A minibinder against Mini-circle protein

The binder covers a surface of Mini-circle protein where several helices present aromatic and aliphatic side chains among charged ones, bordered by largely polar loops. All structures here are computed, and every statement about binding is a prediction drawn from a modeled interface rather than a measurement.

Target sequence: MLCAMTSPSNDSQSPAPASEREVLVEYLGHFRLTFARLCEDLTAEQLATRSVEPSSLSLLGLLRHLAKVEHIWFRITMEGNEIPRLYGTSEVVDADFDGAVADPEVVAEAWECWRREVAHAEEFVAQAASLELMSTHPTRDPISLRELLVHLIEEYARHCGHADLLRERIDGRTGH

Starting binder: MLTTEERLKRVRQRMRWIGLDYDDLDETGSSDVDPSPQLLAFIKRNYPGYYDRYMRLKAQYEAEQ

Structure prediction before any mutation:
Amino acid sequence: MLCAMTSPSNDSQSPAPASEREVLVEYLGHFRLTFARLCEDLTAEQLATRSVEPSSLSLLGLLRHLAKVEHIWFRITMEGNEIPRLYGTSEVVDADFDGAVADPEVVAEAWECWRREVAHAEEFVAQAASLELMSTHPTRDPISLRELLVHLIEEYARHCGHADLLRERIDGRTGH
Amino acid sequence: MLTTEERLKRVRQRMRWIGLDYDDLDETGSSDVDPSPQLLAFIKRNYPGYYDRYMRLKAQYEAEQ
């Protein structure tokens, strides 16, 4: 005869707390999506507009910049590949922003790069065994995956704030 | 608890990680060594909270020596 004194329903209704990895990945993913939405439904001219003078920021420049940031951190820094930086070299300063011109081909290429680099970054994080995983670039100061995820959340959140104001000046839309 | 020295090393690392996002501010270096004047000027202008923390920790560390 089995005792029927257990009533687990209340405990089974509460979801388990998200792990640190799940929280960091969800916040970064949220900001990646928020930034992408702030750039949607705009012409090449609007995307290239530096709408908050005297700032040289544009939505297209930020899209290119964030693709470069993803590339630098995952392909170069975490994985240790000695490859050229996306959208720039040590000889060309701010190529991500200076190259953000009102040209449909530049816009299409920027979206392709950003999507490609985000997909690579997400796969890298999904395959990492631990947040303690250290970067492997031979000459850069080491960073853990934990600290990199925090850095990227900070980077995206800051630029989503910039993008809100840029977008508002273009067509009156704000945050998402 | 981190010591003043450990906190100073971490803020130097953080500033170099910020610099990595920009083409002309990507610099290598030990966390025992101050960032370049160029990176520090950029941080002072664009990340003043990190700059102020760095300056306070540096002054505190020097006073402890």
């Amino acid at each position: 005869m089995l005792c029927a004194m257990t009533s687990p329903s209340n405990d089974s209704q509460s979801p388990a707390p998200a792990s640190e990895r799940e929280v960091l990945v969800e916040y970064l993913g949220h900001f990646r999506l928020t930034f992408a939405r702030l750039c949607e439904d705009l012409t090449a001219e609007q995307l290239a507009t530096r709408s908050v003078e005297p700032s040289s920021l544009s939505l297209l420049g930020l899209l290119r910049h964030l693709a470069k940031v993803e590339h630098i951190w995952f392909r170069i820094t975490m994985e240790g590949n000695e490859i050229p930086r996306l959208y720039g070299t040590s000889e060309v300063v701010d190529a991500d922003f200076d190259g953000a011109v009102a040209d449909p081909e530049v816009v299409a290429e920027a979206w392709e790069c950003w999507r490609r680099e985000v997909a690579h970054a997400e796969e890298f994080v999904a395959q990492a065994a631990s947040l303690e995983l250290m970067s492997t670039h031979p000459t850069r100061d080491p960073i853990s995956l934990r600290e990199l995820l925090v850095h990227l959340i900070e980077e995206y959140a800051r630029h989503c704030g910039h993008a809100d104001l840029l977008r508002e000046r273009i067509d009156g839309r704000t945050g998402h | 608890m981190l010591t003043t020295e450990e906190r100073l090393k971490r803020v130097r690392q953080r500033m170099r990680w910020i610099g990595l996002d920009y083409d002309d501010l990507d610099e290598t270096g030990s966390s025992d060594v101050d960032p370049s004047p160029q990176l520090l000027a950029f941080i002072k202008r664009n990340y003043p909270g990190y700059y102020d923390r760095y300056m306070r920790l540096k002054a505190q560390y020097e006073a402890e020596q």

The binder's first helix lays W17 against target W73, I143 and E147, and L20 against target I72, W73 and R140. In the following loop, binder D23 pairs with target K68 and R85. Farther along, binder Y47 and Y50 meet target R158 and E154, respectively. Each round alters the template, the best design so far.

Round 1 makes the swap G29D, which is expected to reduce affinity greatly. Binder G29 lies in a loop and only grazes target D141, and the variant cannot be placed reliably on the target. Charge repulsion or lost glycine flexibility could contribute in this template, but no contacts are available to confirm either.

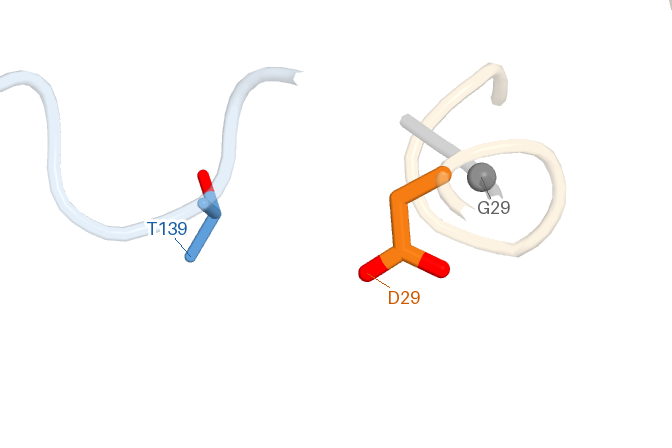
G29D is overlaid on the earlier pose near target T139, with the old residue gray, the new one orange and the target's residues blue. Here and below, any dashes link polar atoms that lie close in one sampled model; the text counts only contacts that most of the models share.

In round 2, D32E is expected to enhance affinity. Neither acid holds a steady target contact from this loop position, but neighboring binder S31 gains a backbone hydrogen bond to target D141. The benefit may therefore be indirect, through the shape of the loop. The E32 design becomes the template.

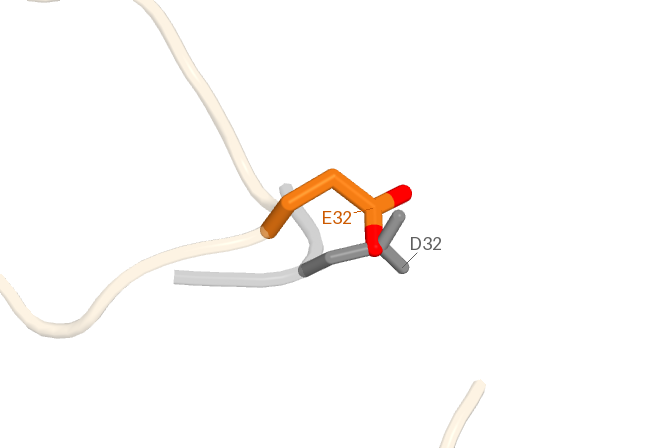
D32E is shown with no target residue close enough to draw.

Round 3 applies G29D to this template, and a large reduction in affinity is expected. The glycine's glancing contact with target D141 again gives way to a complex with no dependable arrangement, and the swap is dropped.

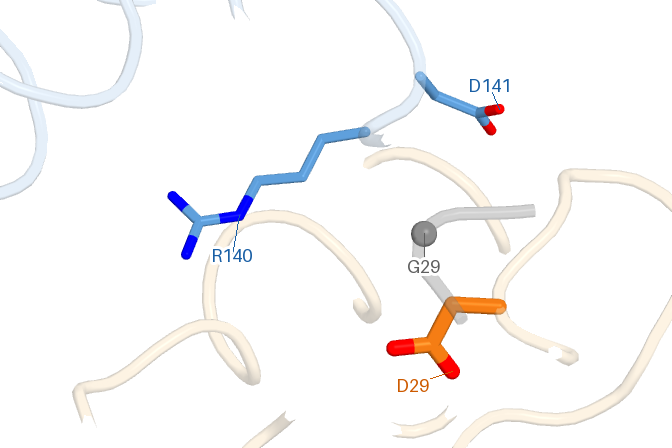
G29D is overlaid on the earlier pose beside target R140 and D141.

S31A, in round 4, is expected to leave affinity about the same. Alanine keeps the binder loop's backbone hydrogen bond to target D141 and loses the one made by the serine hydroxyl, which suggests that the hydroxyl adds little. The template retains serine.

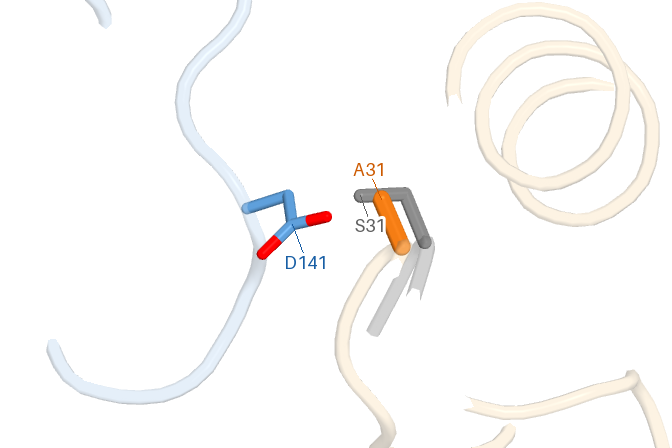
S31A is shown beside target D141.

Round 5 introduces Y22H and is expected to reduce affinity. At the end of the binder's first helix, tyrosine rests against target H65 and hydrogen bonds to target H159. Histidine only brushes target H65 and R85, probably because its smaller side chain cannot span the same site. Tyrosine stays.

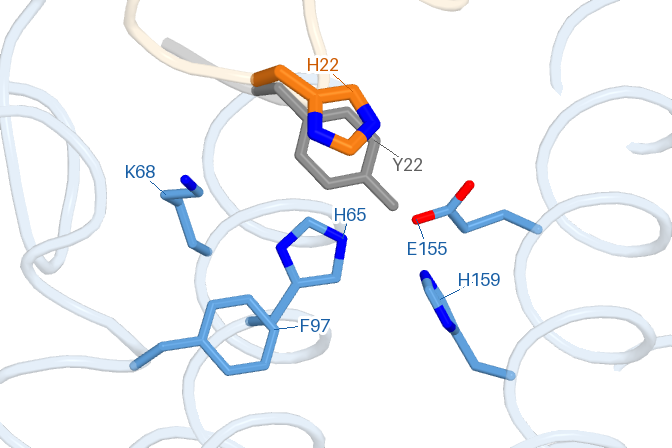
Y22H is shown among target H65, K68, F97, E155 and H159.

For D23E+S31D in round 6, the expectation is reduced affinity. Binder E23 preserves the salt bridge to target K68 and also touches target G88, while binder D31 loses the serine's hydrogen bonds to target D141. Repulsion between D31 and that target acid is plausible, but the effects of the two loop swaps cannot be separated. Neither is kept.

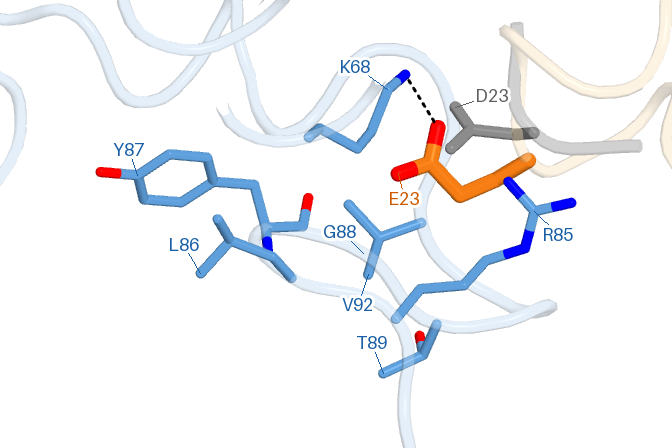
D23E is shown with target K68, R85, G88, T89 and their neighbors.

Round 7 brings D24R, which is expected to enhance affinity. The aspartate has no lasting partner in the template, whereas arginine lies along target V93 and forms a salt bridge with target D94. Its hydrocarbon stem and positive tip appear well matched to that pair. Binder L25 also settles against target R85 and S90, and R24 joins the template.

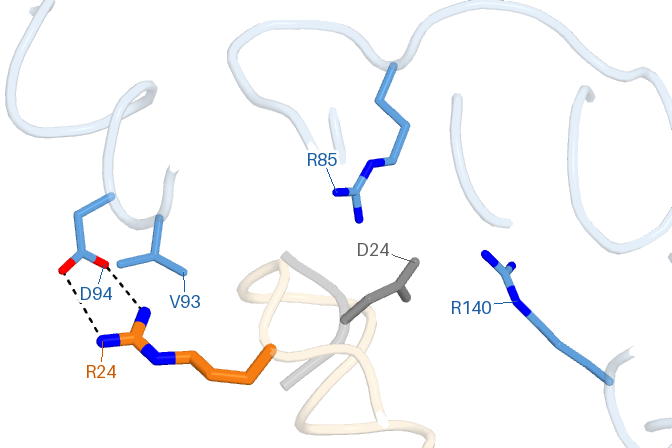
D24R is shown with target R85, V93, D94 and R140.

L20K+S31V, the pair in round 8, is expected to reduce affinity. In the binder's first helix, lysine keeps the leucine's contacts with target I72 and W73, and exchanges target R140 for packing and a salt bridge with target D141. Binder V31 loses the loop's hold on that same aspartate. Either a charge beside a hydrophobic patch or the released loop could be responsible, and the template is unchanged.

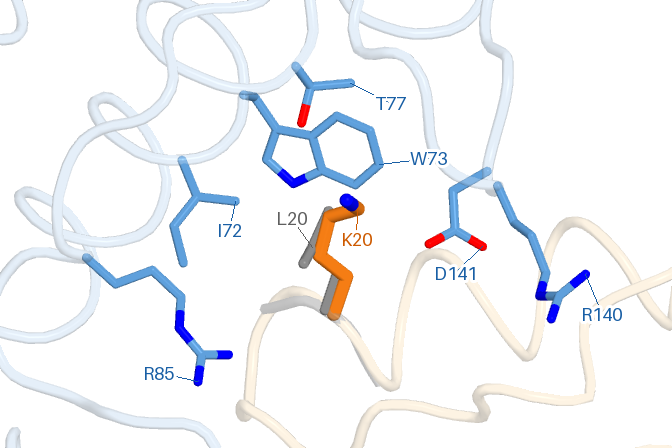
L20K is shown with target I72, W73, T77, R85, R140 and D141.

In round 9, R24K is expected to reduce affinity. Lysine still touches target V93 but makes no salt bridge to target D94, and binder D23 shifts its packing from target K68 to T89. Positive charge alone seems insufficient without the reach and broad hydrogen-bonding tip of arginine, which is retained.

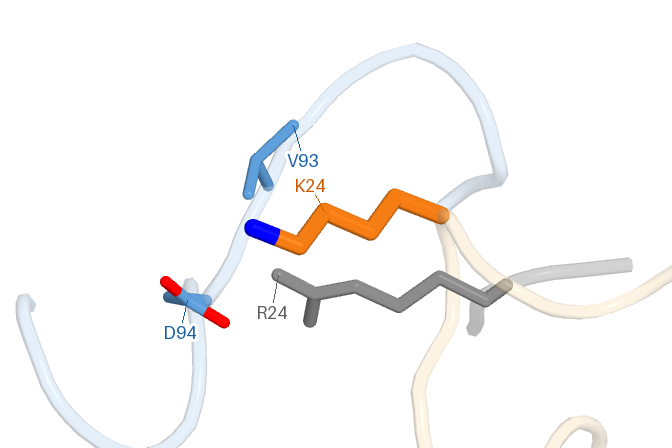
R24K is shown beside target V93 and D94.

Round 10 combines Q13H+L25Y, with essentially no change in expected affinity. In the binder's first helix, histidine rests on target D141, where glutamine only skims D141 and P142. In the loop, tyrosine trades the leucine's contacts with target R85 and S90 for packing on target R140 and a hydrogen bond to the D141 backbone. Gains and losses may cancel, and neither swap is adopted.

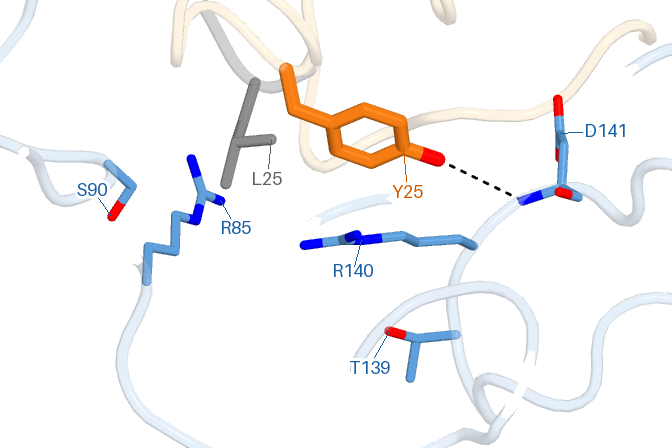
L25Y is shown with target R85, S90, T139, R140 and D141.

G29D returns in round 11 and is expected to reduce affinity sharply. The aspartate finds no stable partner, binder D23 stops packing against target K68, and binder L25 leaves target R85 and S90. The disturbance appears to spread along the loop, and the template stands.

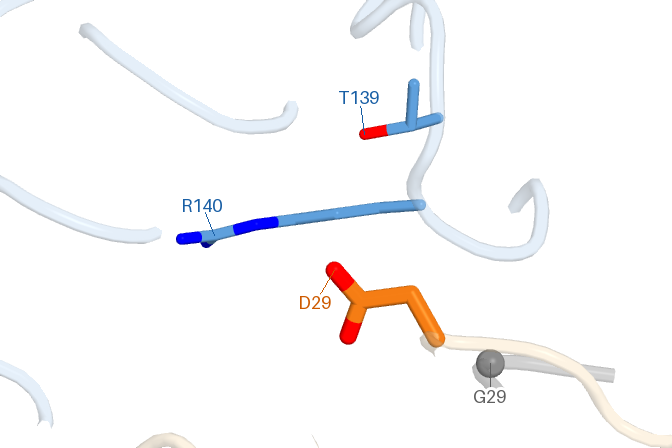
G29D is shown near target T139 and R140.

With D23V in round 12, affinity is expected to fall steeply. Valine touches target R85 and T89 but cannot replace the aspartate's salt bridges to target K68 and R85. Binder Y22 also loses its hydrogen bond to target H159, and binder L25 loses its packing. New salt bridges from binder D26 to target R85 and R140 apparently do not compensate, so D23 remains.

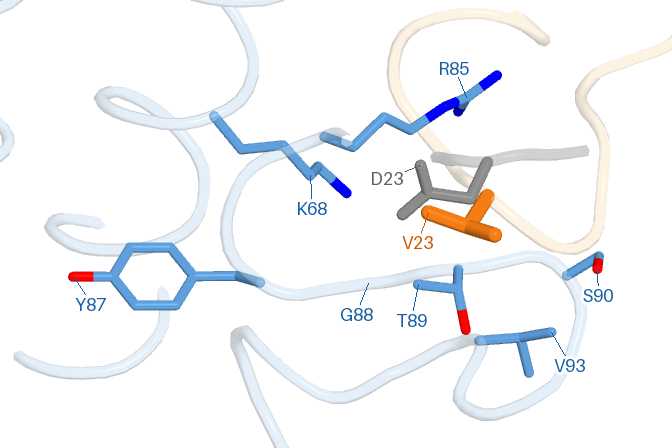
D23V is shown with target K68, R85, T89, S90 and their neighbors.

Round 13 makes the swap R24A, which is expected to reduce affinity. Alanine reaches neither V93 nor D94 of the target, and binder D23 loses its packing on target K68, although binder E27 gains a salt bridge to target R85. As with lysine, the result points to the value of the arginine's ion pair, and R24 stays.

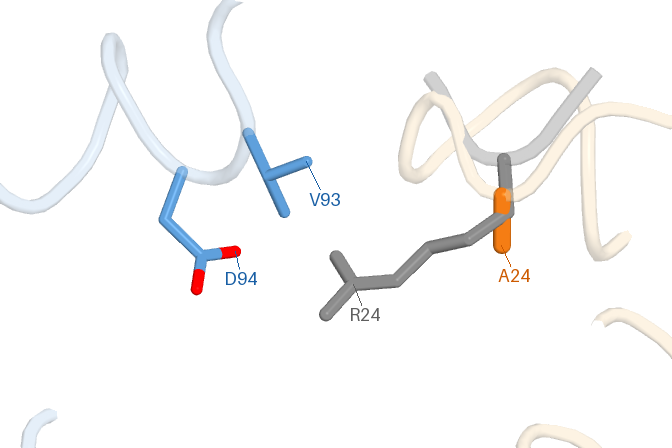
R24A is shown beside target V93 and D94.

In round 14, G29D+R53E is expected to enhance affinity. Binder D29 now lies against target R140 and makes a backbone-to-backbone hydrogen bond with target D141, despite their neighboring negative charges. Position 53, in the binder's third helix, has no steady target contact before or after. This variant differs from that of round 11 only by R53E, so that swap changes how D29 is tolerated, though the contacts do not explain how. R53E is never tried alone, and both swaps enter the template.

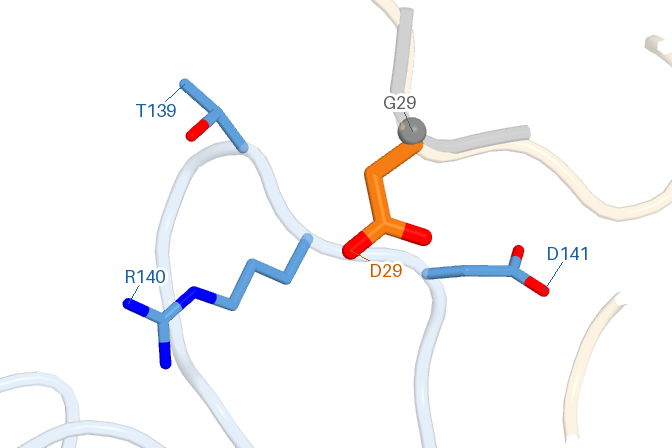
G29D is shown with target T139, R140 and D141.

W17P, in round 15, is expected to reduce affinity greatly. The binder's tryptophan spans target W73, I143, E147 and H151, and with proline no credible bound position emerges. Proline removes a broad aromatic surface and probably distorts the first helix as well. Tryptophan is kept.

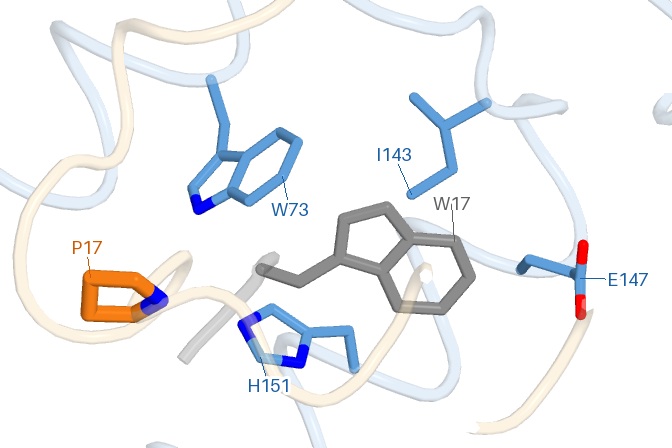
W17P is overlaid on the earlier pose among target W73, I143, E147 and H151.

Round 16 introduces Y47V, for which a large reduction in affinity is expected. From the loop after the binder's second helix, tyrosine both packs against and hydrogen bonds to target R158. The valine variant has no reliable placement, plausibly because a short nonpolar side chain supplies neither interaction. The swap is discarded.

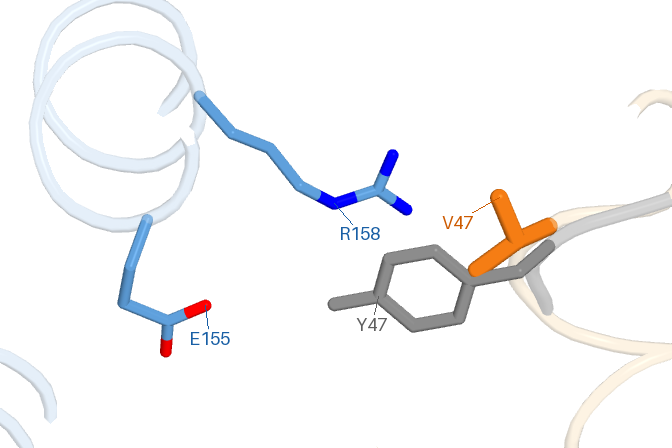
Y47V is overlaid on the earlier pose beside target E155 and R158.

The best design is the template from round 14, carrying D24R+G29D+D32E+R53E. Its interface is modeled with confidence, and its affinity is expected to be far higher than that of the starting binder.

Final binder: MLTTEERLKRVRQRMRWIGLDYDRLDETDSSEVDPSPQLLAFIKRNYPGYYDEYMRLKAQYEAEQ

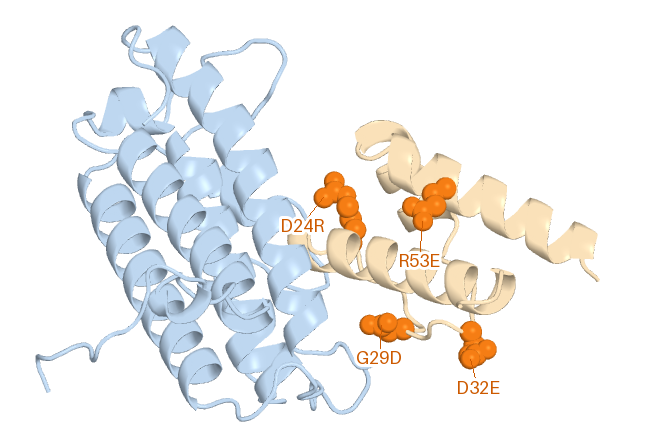
The whole final complex shows the target in pale blue, the binder in pale orange and the side chains that differ from the start as orange spheres.

The predictions favor a binder helix that presents a large aromatic, W17, and a nonpolar side chain, L20, to the patch around target W73. They favor tyrosines that both pack and hydrogen bond, with binder Y22 at target H65 and H159 and binder Y47 at target R158. Binder R10, D21 and Y50 add polar contacts whose importance is untested.

In the binder's first loop, the predictions favor aspartate at 23 facing target K68 and R85, arginine at 24 reaching target V93 and D94, and glutamate at 32. Serine or alanine at 31 preserves the backbone bond to target D141, while aspartate at 29 is favored only alongside E53. They disfavor proline at binder position 17, smaller side chains at 22 and 47, loss of the acid at 23, and lysine or alanine at 24.